User: The target is immunity protein 8 of a polymorphic toxin system, from an unclassified Microbacterium.

Target sequence: MKLDSGVITAELRYIYSTDIDVDTYRSPTPDDDGQWIRLIVGPKDALGEESLDVLVCTSHWLAREIRDNGPRLVRHTLLMPEFDIHTAEAILRREVEKATGETWEDVAQSLVQTGYWEFDSYRP

Starting minibinder: MSEEELGEFLKVLAIVKEKLPDADVDEVLDFYEQYRKQRPIFKKEPPAEFIARRFIAFIEYKERLKR

The predicted pose of the binder on its target:
């Protein structure tokens, strides 16, 4: 019997963007790029999915954003020396899949530190 | 609602109804309007198929809260 010990692990199902093709994107300026990436996550081996938004960028990109748009509270950001979407996905997968807990709600709550949760502002 | 927004909503609704035939139109509309009020992060809007998938995920989330 495969025991469900009450430990649920998060799984990164895929990453998504309308702005870039996450499978093929090669940054034209690898040291100066920034892209919002939507993570689709859910409990391993179970139904359900939710999304988390993460900014993936380089230090030059962020410095330019701050210069142009002013001070910024930096949250939910993967900062890389050079932009590489596949490296970013691998790092984000490891971070998501470290999240475990007794309920999906507990696991999802911990994932909020990684990215902006899609239903945070919804009121049923 | 603009003509373009209505057209997009109807695409979303059609896709939702394919998977959830009993979906409440007013509930889909409310979700769609809340979705559009979120601060955009992408330069291009997600396709209707993706938005419909988010609604279905939202329904599943609400069902979990009722248990």

Structures and outcomes here are all computed, so each verdict reflects a modelled interface rather than an assay.

Is P47M in the binder a gain-of-affinity substitution?

Advisor: No, it sharply reduces predicted affinity. The binder's loop residue Pro47 only grazes the target's Tyr16 and Thr18, yet with methionine the complex cannot be modelled reliably. Such light contacts don't explain the loss, and the starting design remains the template.

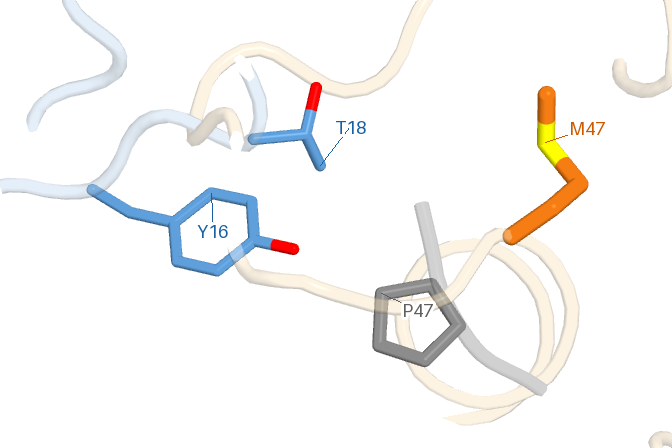
P47M laid onto the earlier pose near target Tyr16 and Thr18, with the old side chain gray, the new one orange and target residues blue. Dashes in these pictures mark polar contacts in a single prediction; a bond that most other predictions lack is treated as absent in the text.

User: Predict the direction in which R54Q shifts affinity.

Advisor: Downward; affinity likely drops steeply. From the binder's third helix, Arg54 forms salt bridges with target Glu49 and Glu118. Neutral glutamine cannot pair with these acids in the same way, which may be why no dependable binding mode emerges.

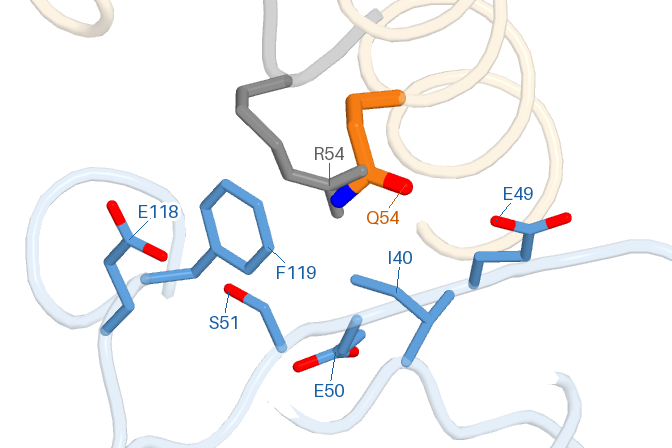
R54Q with nearby target residues, including Glu49 and Glu118.

User: Does binding get worse or better with I41V?

Advisor: Most likely neither. In the binder's loop, Ile41 rests against target Trp36 and Asp53. Valine, one carbon shorter, touches only Trp36, suggesting that the Asp53 contact adds little. The template keeps isoleucine.

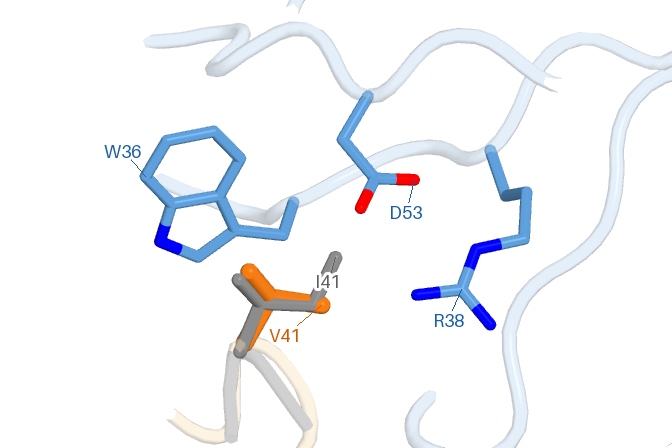
I41V beside target Trp36, Arg38 and Asp53.

User: Verdict on F42L?

Advisor: Detrimental, by prediction. The binder's Phe42, also in the loop, nestles among target Tyr16, Ser17, Thr18, Asp19, Trp36 and Arg38. Leucine leaves the binder's placement uncertain. It is hydrophobic too, but probably cannot fill this site as a broad, flat ring does.

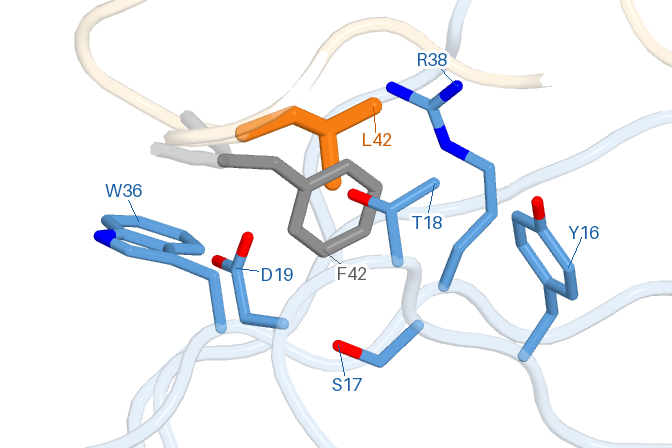
F42L among target Tyr16 through Asp19, Trp36 and Arg38.

User: How does R54K affect the thermodynamic favourability of binding?

Advisor: It is predicted to go far down. Lysine keeps the positive charge but, like glutamine, yields no trustworthy complex. Bridging target Glu49 and Glu118 seems to take arginine's longer reach and forked guanidinium group.

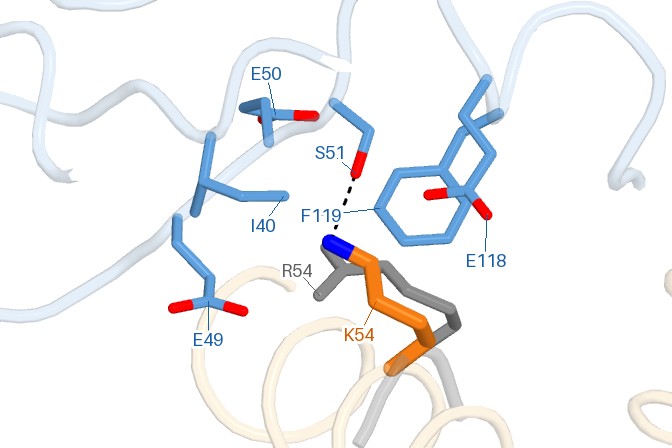
R54K with nearby target residues, including Glu49 and Glu118.

User: Is R64L a gain-of-affinity substitution?

Advisor: No, it reduces predicted affinity. Late in the binder's third helix, Arg64 forms salt bridges with target Glu50 and Glu105. Leucine has no charge to offer this acidic pair, a plausible reason why the variant has no clear docking position.

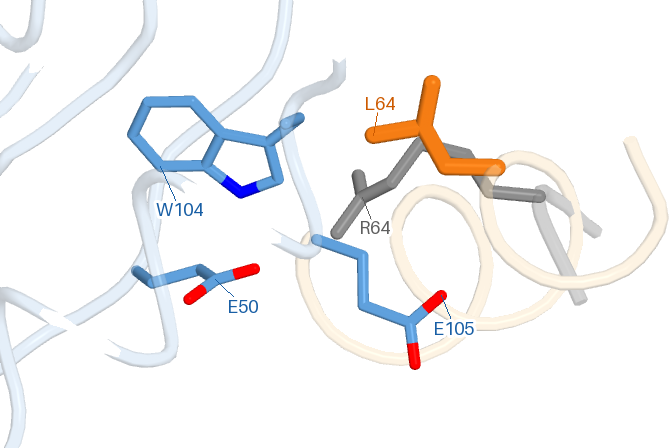
R64L near target Glu50, Trp104 and Glu105.

User: Which way does E33R shift affinity?

Advisor: Upward; affinity likely rises a great deal. Neither residue at this second-helix position touches the target consistently, but other binder residues gain contacts: Gln34 hydrogen-bonds to the backbone of target Arg123, Gln38 bonds to Ser121, and Ala57 meets Phe119. The effect seems indirect, perhaps because a more positive binder suits this acidic target. This variant becomes the template.

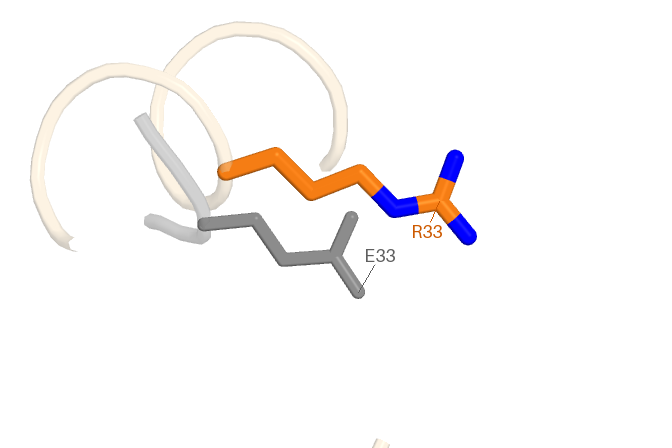
E33R, with no target residue close enough to draw.

User: Is binding worse or better with Q34F?

Advisor: Much worse, most likely. In the binder's second helix, Gln34 lies against target Tyr122 and bonds to the Arg123 backbone. Phenylalanine keeps only the Tyr122 contact, and binder Gln38 lets go of Ser121 and Tyr122. New contacts from binder Phe31 and Tyr35 apparently don't compensate, so the template stands.

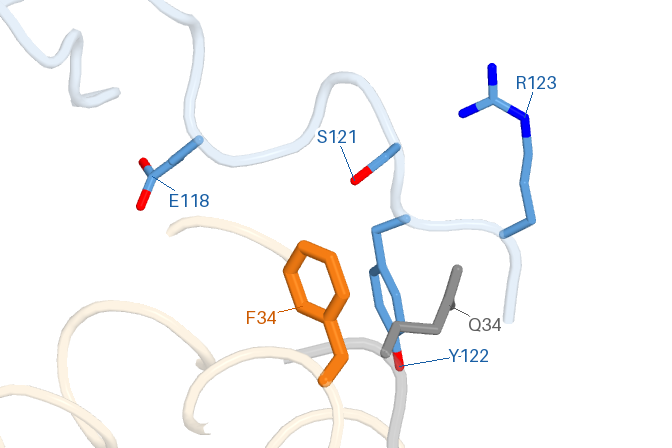
Q34F near target Glu118, Ser121, Tyr122 and Arg123.

User: Verdict on A57V?

Advisor: Predicted to be detrimental. Both residues at this third-helix position touch target Glu49 and Phe119, so the extra bulk finds no new partner, while binder Arg64 loses contact with Trp104. Branched valine may crowd the site or suit the helix less well.

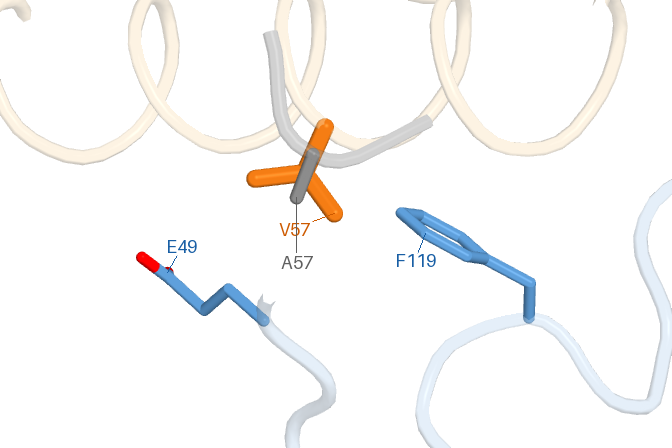
A57V beside target Glu49 and Phe119.

User: What does Y61V do to the favourability of binding?

Advisor: It goes down sharply in the prediction. Tyr61, on the binder's third helix, lies against target Trp117 and Phe119. Valine still touches both and adds Glu50, but probably covers them less fully than a ring. Binder Lys62 and Leu65 also lose target Pro124, and Gln34 loses its bond to Arg123.

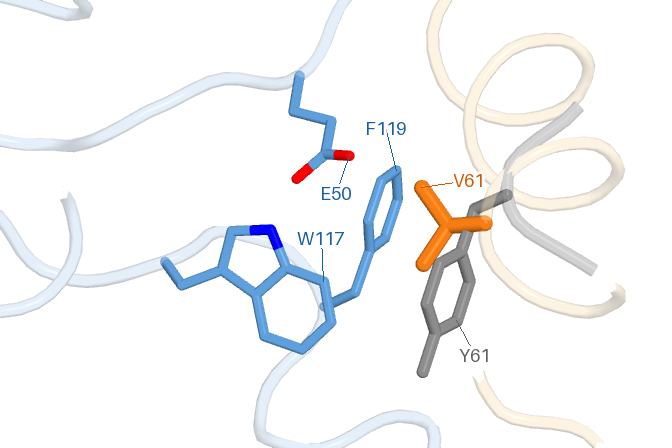
Y61V beside target Glu50, Trp117 and Phe119.

User: Is P47D a gain-of-affinity substitution?

Advisor: Yes, predicted affinity improves. Aspartate, like proline, merely brushes target Tyr16. Binder Pro46 now settles against Tyr16 while Phe42 loses Thr18, hinting at a small adjustment of the loop, though the contacts don't establish the cause. The swap joins E33R in the template.

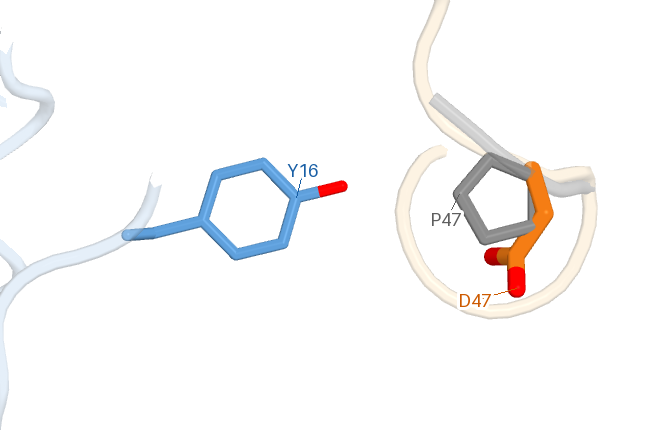
P47D beside target Tyr16.

User: Predict the direction of the affinity shift for Y35F.

Advisor: Downward; affinity likely drops. At this second-helix position, both rings make only glancing contact with target Tyr122. Removing the hydroxyl coincides with binder Pro46 leaving target Tyr16, but no direct contact accounts for the decline.

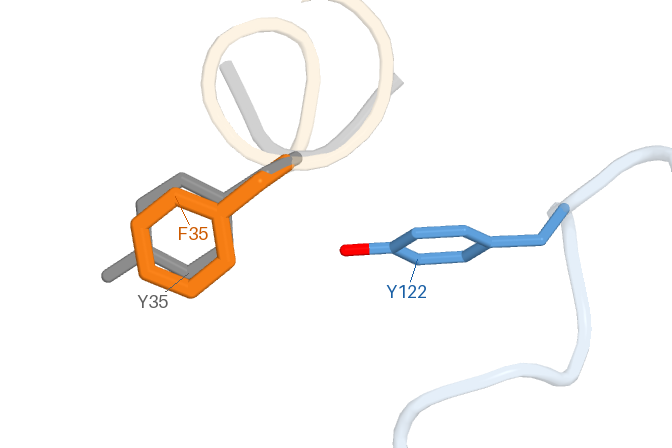
Y35F near target Tyr122.

User: Does binding get worse or better with Q34F, A52V and E60Q together?

Advisor: Better, most likely, and this becomes the template. Binder Phe34 gives up glutamine's bond to target Arg123 but now touches both Phe119 and Tyr122. In the binder's third helix, position 52 still makes no lasting target contact, and position 60 still skims Gly48 and Glu49. Binder Tyr35 and Asp47 gain hydrogen bonds to target Glu118 and Tyr16 respectively, while Phe31 and Gln38 lose their packing against Tyr122.

No single swap can take the credit. Q34F alone fares badly on the earlier template, which lacks P47D, so its effect appears to depend on context.

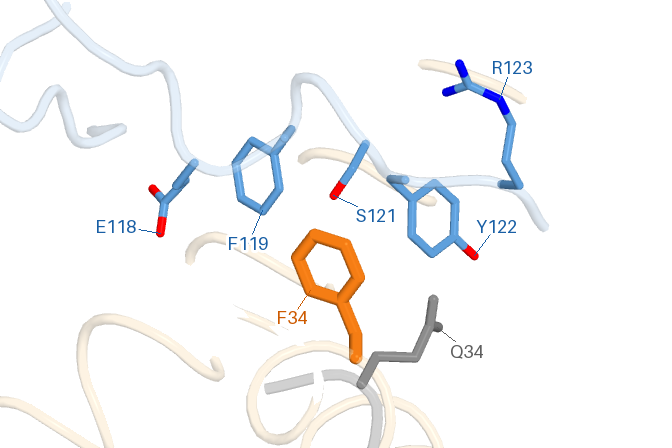
Q34F near target Glu118, Phe119, Ser121, Tyr122 and Arg123.

User: Verdict on Y61N?

Advisor: Detrimental, as modelled. Binder Tyr61 now spans target Trp117, Phe119 and Tyr122, whereas small, polar asparagine reaches only Phe119 and Glu50. Together with the valine result, this suggests that the aromatic patch needs a large ring.

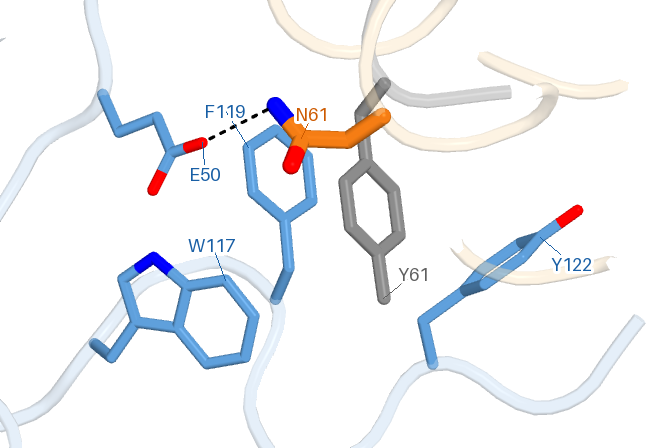
Y61N near target Glu50, Trp117, Phe119 and Tyr122.

User: How is the favourability of binding affected by F34L?

Advisor: It is expected to go down. Leucine keeps target Tyr122 but loses Phe119. Binder Tyr35 and Asp47 lose their bonds to Glu118 and Tyr16, and Gln38 switches partners. In this template, a ring seems better able to span the target's two aromatic residues.

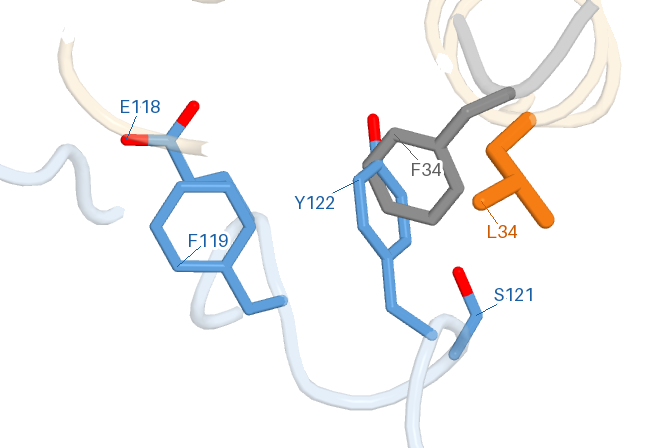
F34L near target Glu118, Phe119, Ser121 and Tyr122.

User: Is the combination of E45F, R53Q and K62R a gain in affinity?

Advisor: No, it greatly reduces predicted affinity. In the binder, loop residue Glu45 grazes target Thr18, while on the third helix Arg53 forms a salt bridge with Glu49 and Lys62 leans on Tyr122. None of their replacements holds a stable contact, and binder Phe42 and Lys43 lose packing against Tyr16 and Asp19. The missing salt bridge may contribute, but the three effects cannot be separated.

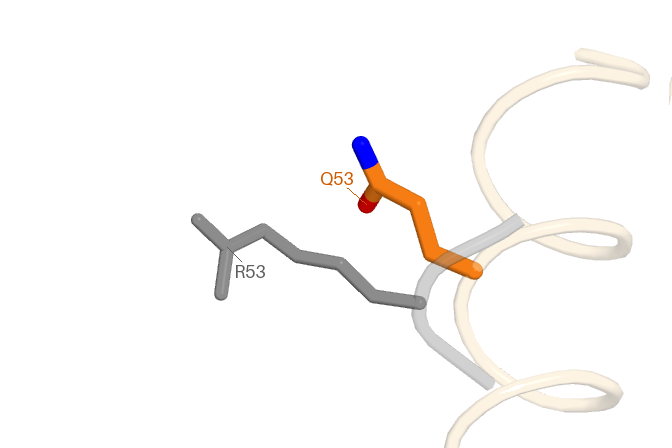
R53Q with the old binder laid onto the new pose and no target residue close enough to draw.

User: Which design is best overall?

Advisor: The template carrying E33R, Q34F, P47D, A52V and E60Q. It has a confidently modelled interface and is predicted to bind far better than the starting design.

Final sequence: MSEEELGEFLKVLAIVKEKLPDADVDEVLDFYRFYRKQRPIFKKEPDAEFIVRRFIAFIQYKERLKR

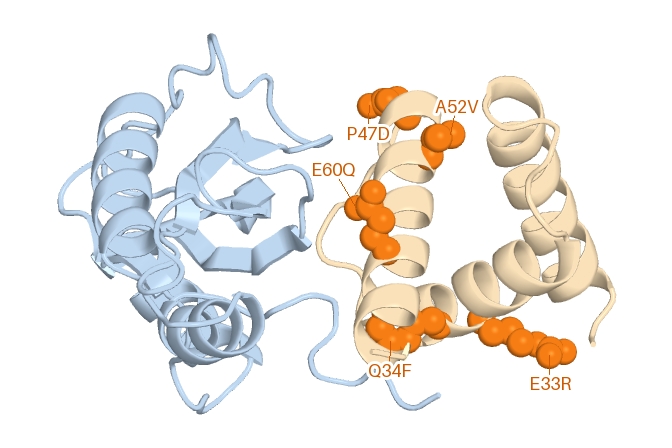
The final complex, with the target pale blue, the binder pale orange and side chains that differ from the start as orange spheres.

User: What does this target want from a binder?

Advisor: The predictions favor arginines facing its acids: binder Arg54 between target Glu49 and Glu118, and Arg64 against Glu50 and Glu105. Binder Arg53 also pairs with Glu49, though its value is not isolated. Arginine is favored over glutamate at binder position 33 as well, without direct contact.

They also favor aromatic rings. Binder Phe42 fills the site around target Tyr16, Trp36 and Arg38, with Phe50 nearby. Binder Tyr61, Phe58 and, in the final context, Phe34 cover the patch formed by target Trp117, Phe119 and Tyr122. Hydrogen bonds from binder Tyr35, Gln38, Asp47 and the backbone of Lys43 and Lys44 complete the interface.

Binder position 41 tolerates valine. The changes to avoid, as modelled, are shrinking the rings at 34, 42 or 61, removing the hydroxyl at 35, putting methionine at 47 or valine at 57, and giving up Arg64 or Arg54, where even lysine falls short.